The target is a DUF2116 family Zn-ribbon domain-containing protein from a Bacteroidales bacterium.

Target sequence: MGYDKNIRKMPVCLECGNRIRYGRTDKKFCCEDCRTKHHNDLARAGRSFRNKVIAIINRNYEILDGILRMGMDSADLVDLSALGFAPGMVTSYRHIGKHDVFTCYDIKYIMTKTRIYSIVKINNLSVNLQIKTEMKDQ

Starting nanobody, numbered sequentially along the chain: EVQLVESGGGQVETGGSLRLSCQASGSNEPLEVYAWFRQRPGKEREFVATIPPDESETTYGSSVKGRFTISRDNAKSTVYLQMNSLKPEDTAVYYCYALFKNGTSWGQGTQVTVSS

In silico complex, binder last:
Amino acid sequence: MGYDKNIRKMPVCLECGNRIRYGRTDKKFCCEDCRTKHHNDLARAGRSFRNKVIAIINRNYEILDGILRMGMDSADLVDLSALGFAPGMVTSYRHIGKHDVFTCYDIKYIMTKTRIYSIVKINNLSVNLQIKTEMKDQ
Amino acid sequence: EVQLVESGGGQVETGGSLRLSCQASGSNEPLEVYAWFRQRPGKEREFVATIPPDESETTYGSSVKGRFTISRDNAKSTVYLQMNSLKPEDTAVYYCYALFKNGTSWGQGTQVTVSS
């Protein structure tokens, strides 16, 4: 009776689901192998998500770079979306004057609800200075 | 790295048809999006059509919608542009564009001339 009641109050392992037979009632894993596997799986999932986000930003960069190589400095967001552009996936944003100014790595642009324009590749050492200078020229 | 070669350009009368092809080579990666752009005489390059990998959502520029059809053959790494009801305003150099995971590529262009 008492032995069975004590066993029933022990927690289950978060990894394998087996009831933990010994130790404190706040123990989370039945063994070191289960604890290690659980934490390794969580770390792997975290890295996978960040890589997916980076891949989306990289795709945006390739689209913008390809547009620049064609000699274009603007495009409709509908056309960009057809190429796979994801407008919310940027590396930086600033609201400067009347404009929403974005960057994707070393490419800067202004975005409205329907278009992007003033697309330019900038020097990484001068990103913030070039944004301020171009805004002043507007 | 990826090379795109357009073909099928030429001269055609108003109301006629042409089919452009663009073959991709030199890539170890799947091509994701194909597109066509064009540059008319004295004009900037402009969007014509796109086709995604699953072919489910083609998109067309307003001046060509209903007359042009984009399609792709993934086994041949080839994209096509069927141009019907051609007008003199369609006279341009047509450029193929491909997006893949780690880059983009542009073709050298093919001339299409539509005579009155």

All structures and binding effects described here are predicted by computation, and none has been measured.

## Variant 1: position 50

Thr50→Leu, in the binder's CDR2, is predicted to be deleterious, so the starting design remains the running best. Thr50 rests against Ala82 in a target helix, whereas the leucine variant cannot be placed reliably on the target. Leucine is longer and has no hydroxyl, and it may be too bulky for this spot.

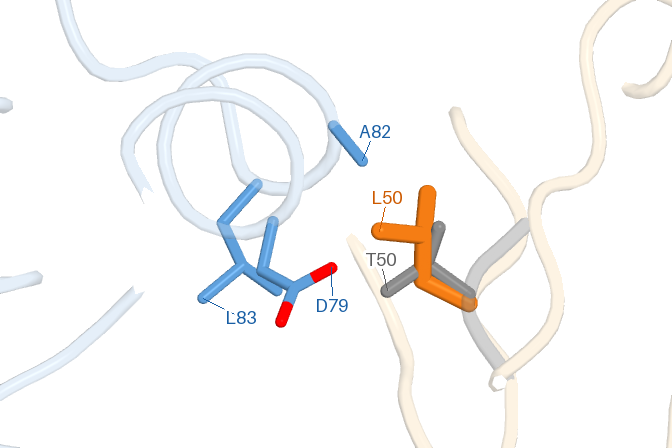
Thr50→Leu laid onto the earlier design's pose, with the old side chain in gray, the new one in orange, and target Asp79, Ala82 and Leu83 in blue. Dashes in these pictures mark polar contacts in a single prediction; some don't hold up in repeat predictions, and the text doesn't count them.

## Variant 2: positions 50 and 97

The pair Thr50→Ala + Tyr97→Ser is predicted to destabilize the complex and is dropped. Both changes trim side chains that touch the target: Thr50 meets target Ala82, and Tyr97, in CDR3, meets target Leu83. No dependable binding mode emerges afterward. Lost packing is a plausible cause, although the two effects cannot be separated.

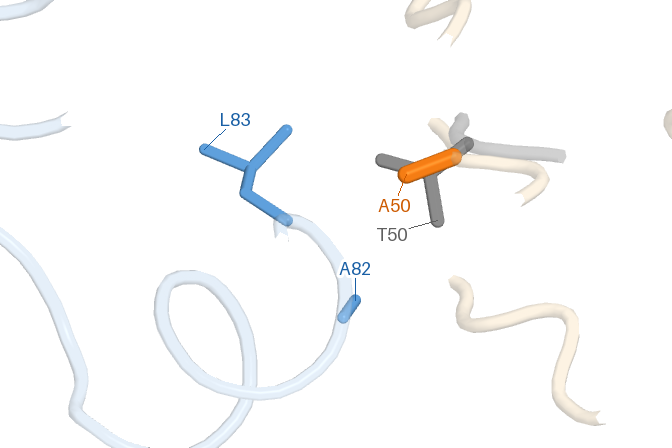
Thr50→Ala beside target Ala82 and Leu83.

## Variant 3: position 99

Leu99→Phe, in CDR3, is predicted to be deleterious, and leucine stays. Leu99 lies against Arg59 and Ile63 on a target helix, while with phenylalanine the binder's placement becomes uncertain. Both side chains are hydrophobic, which suggests that the difficulty is the size or shape of the rigid ring.

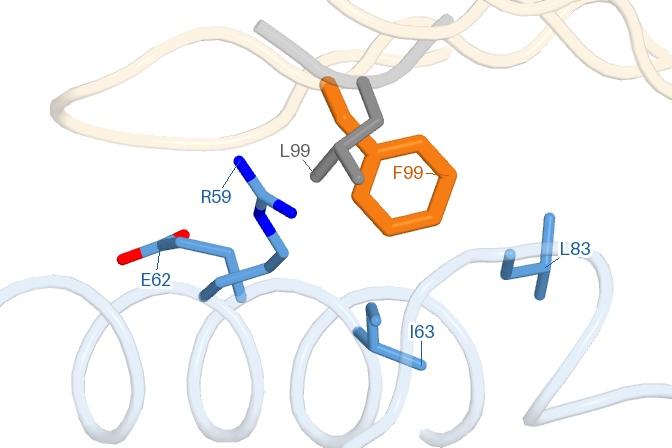
Leu99→Phe with target Arg59, Glu62, Ile63 and Leu83.

## Variant 4: position 99

Leu99→Trp is predicted to destabilize the complex relative to the starting design and is set aside. An indole replaces the leucine that touches target Arg59 and Ile63, and the resulting model is too uncertain to assign new contacts. Together with the phenylalanine result, this points to limited room at binder position 99.

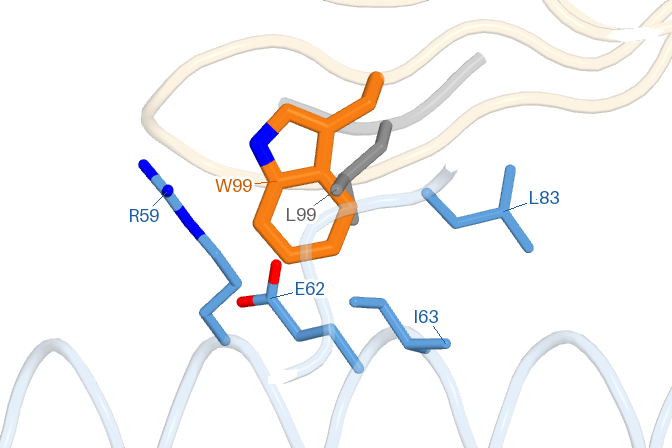
Leu99→Trp with target Arg59, Glu62, Ile63 and Leu83.

## Variant 5: positions 50 and 99

In combination, Thr50→Leu + Leu99→Trp is predicted to be deleterious. The binder gains bulk both where it meets target Ala82 and where it meets target Arg59 and Ile63, and it finds no well-defined orientation. Each change is unfavorable alone, and pairing them brings no rescue. The starting design is still the running best.

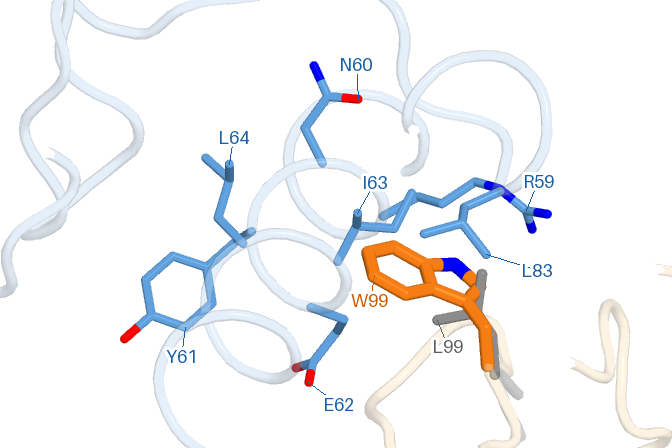
Leu99→Trp laid onto the earlier design's pose, near target Arg59, Glu62, Ile63 and Leu83.

## Variant 6: position 99

Leu99→Val is predicted to stabilize the complex greatly, and this variant becomes the running best. Valine, shorter by one carbon, keeps the contact with target Ile63 and gives up the one with target Arg59. Hydrogen bonds appear elsewhere, from binder Tyr97 to the backbone of target Ile63 and from binder Thr104 to the backbone of target Glu62.

A reasonable inference is that the smaller side chain lets CDR3 settle closer to the helix, which would also explain why the aromatic replacements fare poorly. A residue can lose a contact of its own and still improve the fit of its neighbors.

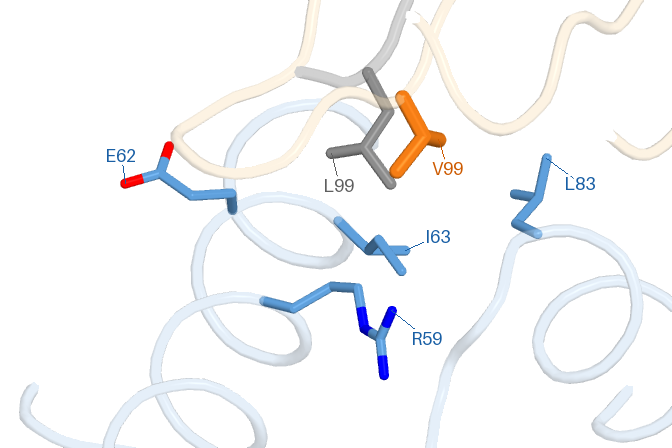
Leu99→Val with target Arg59, Glu62, Ile63 and Leu83.

## Variant 7: positions 97 and 103

Tyr97→Phe + Gly103→Met is predicted to be beneficial, and both CDR3 changes join Val99 in the running best. Without its hydroxyl, residue 97 loses the hydrogen bond to the backbone of target Ile63. The ring keeps its contact with target Leu83 and now also lies against target Gly66 and Met70. Met103, like the glycine before it, only grazes target Glu62.

Glycine leaves a shallow hollow on a helix, and a nonpolar ring may suit the one at target Gly66. The contacts therefore point toward Phe97, but neither change is tested alone.

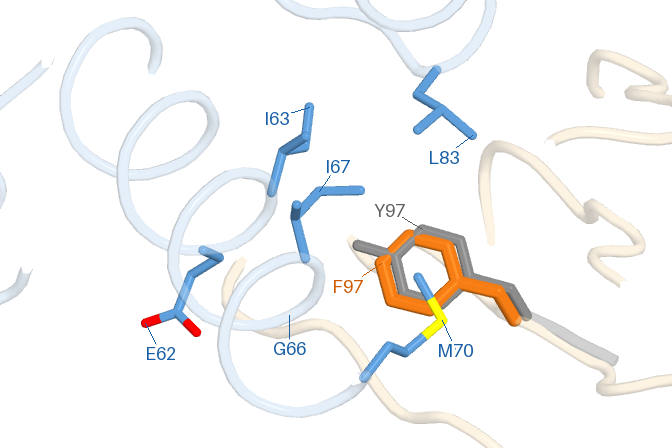
Tyr97→Phe among target Ile63, Gly66, Met70 and Leu83.

## Variant 8: position 97

Phe97→His is predicted to be strongly deleterious, so phenylalanine is retained. Its packing against target Gly66, Met70 and Leu83 gives way to a complex with no trustworthy geometry. Histidine is smaller and more polar, and this largely hydrophobic patch probably offers little to compensate its ring nitrogens for leaving water.

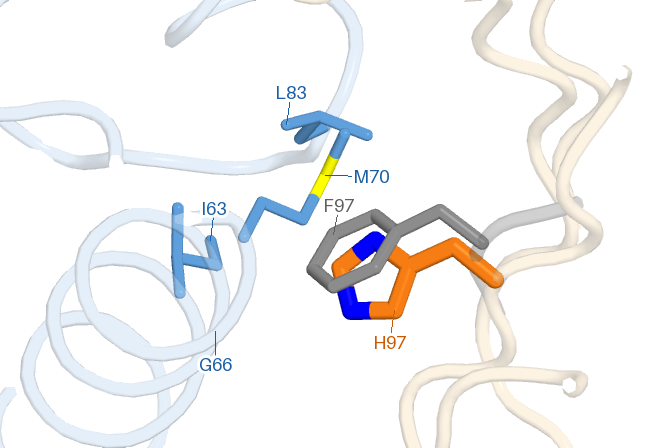
Phe97→His among target Ile63, Gly66, Met70 and Leu83.

## Variant 9: position 97

Phe97→Trp is predicted to destabilize the complex severely and is not kept. The indole still touches target Gly66 and Leu83, and reaches target Ile63 and Ile67 in place of Met70. Around it, binder Thr50 gains contact with target Leu83, binder Tyr95 meets target Met70, and binder Trp106 hydrogen-bonds to the backbone of target Gly66. However, binder Phe37, Val99 and Thr104 lose their packing against target Met70, Leu83 and Ile63, respectively.

These exchanges do not readily explain so large a penalty, though the bigger ring may displace its neighbors.

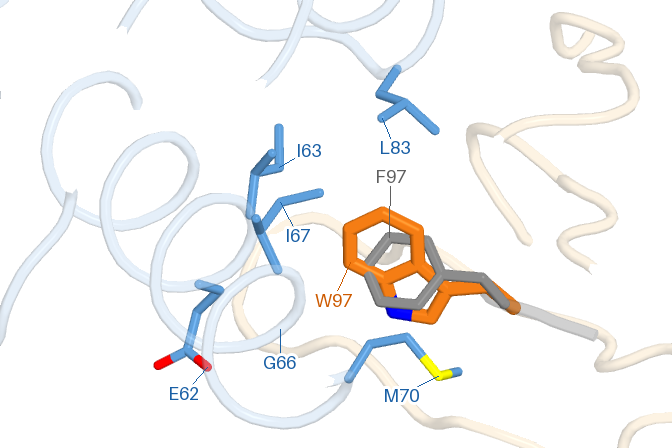
Phe97→Trp among target Ile63, Gly66, Ile67, Met70 and Leu83.

## Variant 10: position 104

Thr104→Asn, in CDR3, is predicted to be neutral, leaving the running best unchanged. Like threonine, asparagine hydrogen-bonds to target Arg69 and the backbone of target Glu62. It adds bonds to target Glu62 and Asp65 but no longer touches target Ile63.

In the binder's framework, Phe37 trades target Ile67, Met70 and Met72 for Leu83, Phe47 reaches target Ala82, and Trp106 bonds to the backbone of target Gly66. Lost packing and the cost of stripping water from polar groups may offset the richer hydrogen bonding.

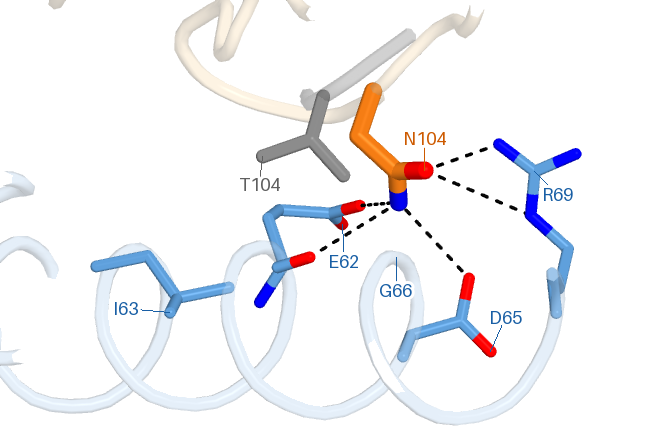
Thr104→Asn facing target Glu62, Ile63, Asp65 and Arg69.

## Variant 11: positions 50 and 104

Thr50→Tyr + Thr104→Trp is predicted to be highly deleterious, and neither change is carried forward. Large aromatics replace the small residue at target Ala82 and the one that hydrogen-bonds to target Glu62 and Arg69. The model then yields no credible arrangement of the two proteins. Crowding at either site, or loss of the polar side-chain contacts of Thr104, could be responsible.

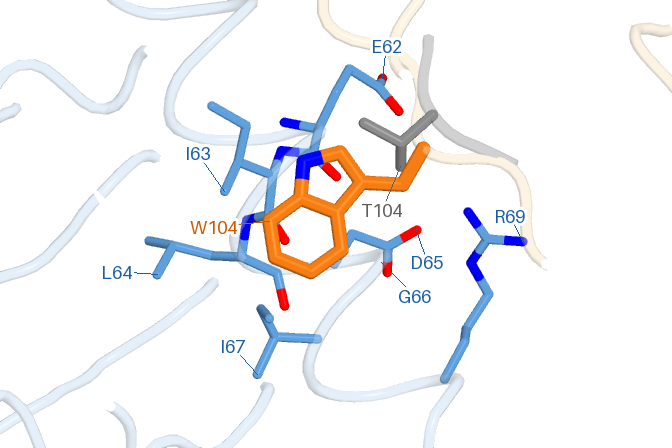
Thr104→Trp laid onto the earlier design's pose, near target Glu62, Asp65, Gly66 and Arg69.

## Variant 12: positions 31, 50, 52 and 104

Leu31→Pro + Thr50→Ser + Pro52→Gln + Thr104→Asn is predicted to stabilize the complex, and all four changes enter the running best. Ser50 stays against target Ala82 and adds a hydrogen bond to its backbone. Asn104 again bonds to target Glu62, Asp65 and Arg69. Residue 31, in CDR1, has no lasting contact before or after, while residue 52, in CDR2, goes from no steady contact to brushing target Arg59 and Ala82.

Binder Phe37 and Phe47 shift as in variant 10, and binder Tyr95 gains target Met70. Since Thr104→Asn alone is neutral, the gain presumably needs at least one of the other changes. The new bond from Ser50 is a candidate, but its effect is not isolated.

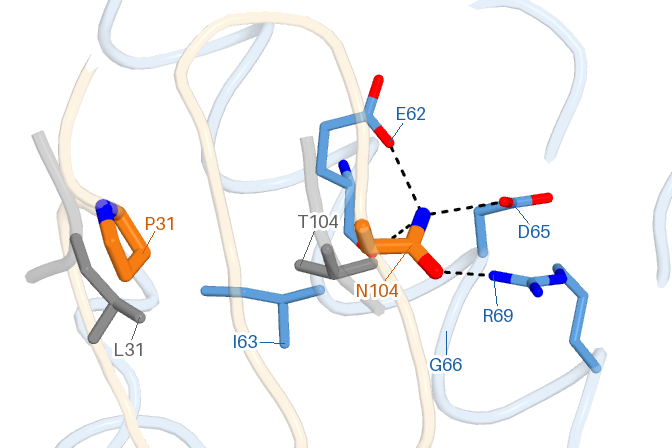
Thr104→Asn and Leu31→Pro, shown with target Glu62, Asp65 and Arg69.

## Variant 13: position 102

Asn102→Phe is predicted to leave the stability of the complex about the same, and it is not adopted. Either side chain at this CDR3 position only skims target Asn58 and Glu62. Elsewhere, binder Ser50 loses its packing against target Ala82. Position 102 appears to lie at the rim, where a ring has little to bury itself against.

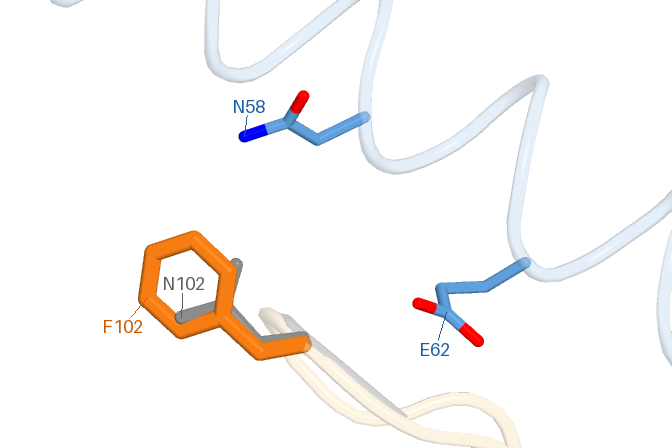
Asn102→Phe near target Asn58 and Glu62.

## Variant 14: positions 53 and 101 to 103

Taken together, Pro53→Trp + Lys101→Pro + Asn102→Gly + Met103→Gly is predicted to be neutral, so the running best stands. Residue 53, in CDR2, makes no persistent contact in either form. Pro101 loses the lysine's glancing contact with target Asn58 and Glu62, and Gly102 merely brushes target Glu62.

The backbone of Gly103 gains a hydrogen bond to target Glu62 as the backbone of binder Asn104 loses its own, and binder Val99 slips off target Ile63. This stretch of CDR3 seems tolerant, perhaps because its side chains contribute little to the interface.

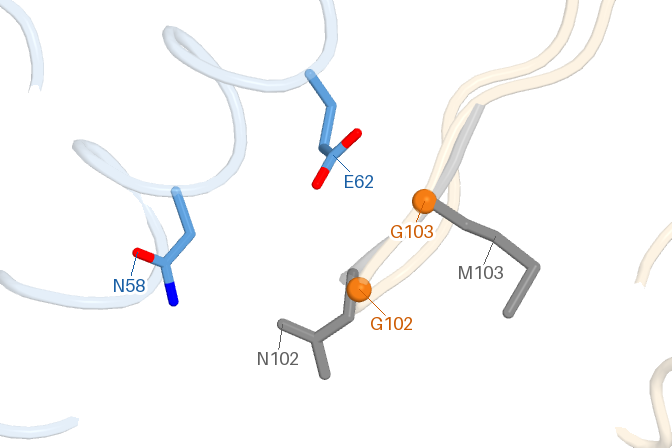
Asn102→Gly and Met103→Gly near target Asn58 and Glu62.

## Variant 15: positions 32, 35, 103 and 104

Glu32→Tyr + Ala35→Leu + Met103→Asn + Asn104→Lys is predicted to destabilize the complex greatly and is discarded. In the running best, Glu32 of CDR1 forms a salt bridge with target Arg59, and Asn104 bonds to target Glu62, Asp65 and Arg69. Binder Ala35 and Met103 lightly touch target Leu83 and Glu62, respectively.

The variant's own contacts cannot be assigned with confidence. Removing the salt bridge and the asparagine's amide could each be costly, but the blame cannot be apportioned among four changes.

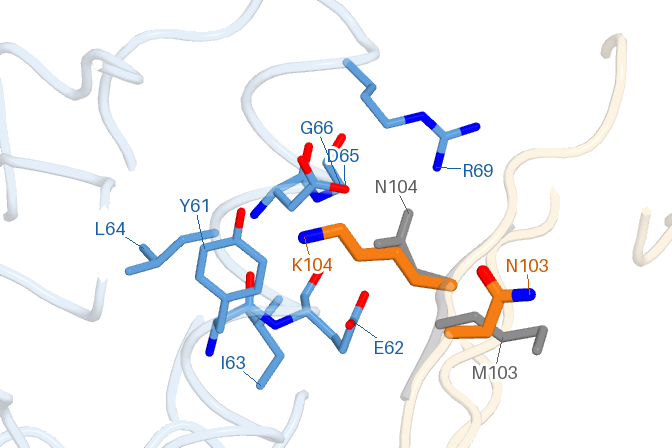
Asn104→Lys and Met103→Asn laid onto the earlier design's pose, near target Glu62, Asp65 and Arg69.

## Variant 16: position 104

Asn104→Asp is predicted to be strongly deleterious, and asparagine stays. The network with target Glu62, Asp65 and Arg69 gives way to an unresolved binding mode. Aspartate has nearly the same shape, but its charged side chain cannot donate hydrogen bonds. Repulsion from the two acidic target residues probably outweighs any attraction to the arginine.

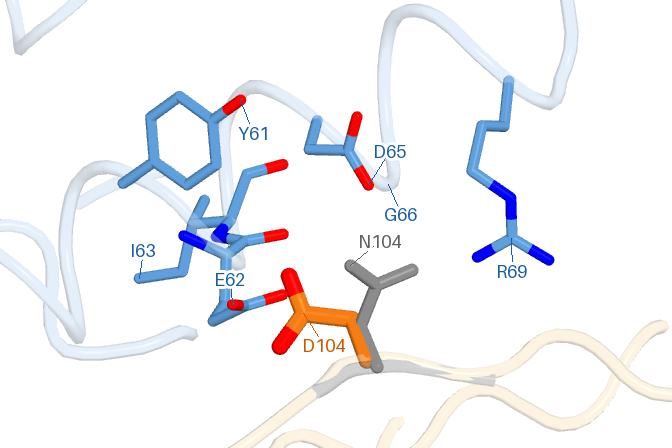
Asn104→Asp laid onto the earlier design's pose, facing target Glu62, Asp65 and Arg69.

## Variant 17: position 104

Asn104→Pro is predicted to destabilize the complex sharply and is rejected. Asn104 engages target Glu62 and Arg69 through its backbone as well as its side chain, whereas the proline variant has no reliable docked position. Proline lacks both a backbone NH and a polar side chain, and it restricts the loop's conformation. Any of these could account for the loss.

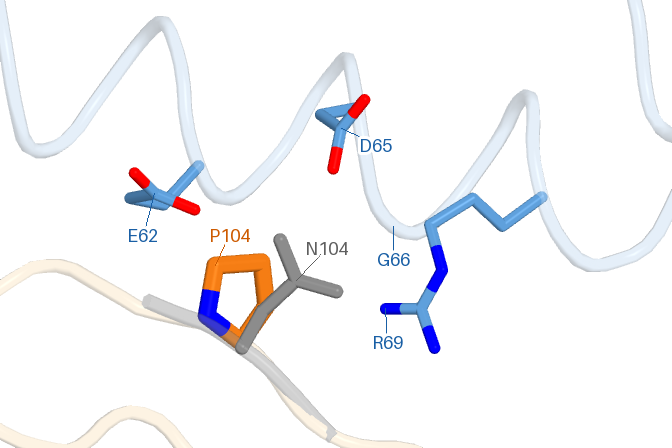
Asn104→Pro facing target Glu62, Asp65, Gly66 and Arg69.

## What the predictions favor

The best design overall is variant 12, which is predicted to form a far more stable complex than the starting nanobody. It carries Leu31→Pro + Thr50→Ser + Pro52→Gln + Tyr97→Phe + Leu99→Val + Gly103→Met + Thr104→Asn.

Final sequence: EVQLVESGGGQVETGGSLRLSCQASGSNEPPEVYAWFRQRPGKEREFVASIQPDESETTYGSSVKGRFTISRDNAKSTVYLQMNSLKPEDTAVYYCFAVFKNMNSWGQGTQVTVSS

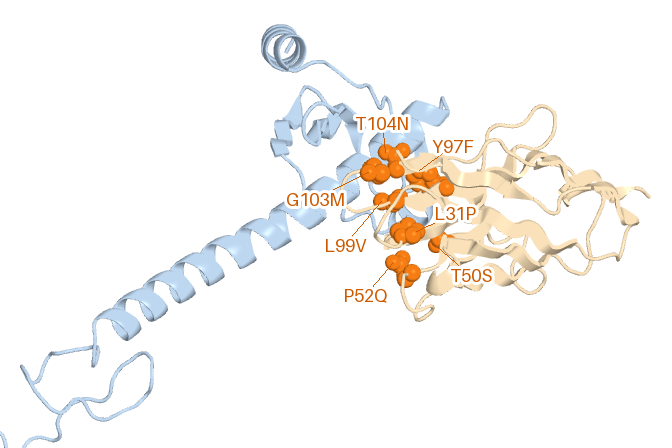
The whole final complex, with the target in pale blue, the binder in pale orange and the side chains that differ from the start as orange spheres.

The predictions favor closely sized side chains against the target's helices. The clearest preference is for a compact hydrophobic residue, valine, at binder position 99 against target Ile63. Position 97 does best with phenylalanine over target Gly66 and Leu83. Position 104 suits a small, uncharged hydrogen-bonding residue, asparagine or threonine, facing target Glu62 and Arg69. Position 50 suits serine or threonine beside target Ala82.

Unchanged binder residues complete the modelled interface, though none is tested alone. Glu32 pairs with target Arg59, Val33 and Phe37 cover target Leu83, Phe47 and Thr59 meet target Ala82, and Arg45, Tyr95 and Trp106 gather around target Met70. Binder positions 101 to 103 appear comparatively free to vary.

The predictions disfavor aromatics at binder position 99, histidine or tryptophan at 97, bulk at 50, and aspartate or proline at 104. Lysine or tryptophan at 104 and loss of Glu32 are also suspect, although that evidence comes only from combined changes.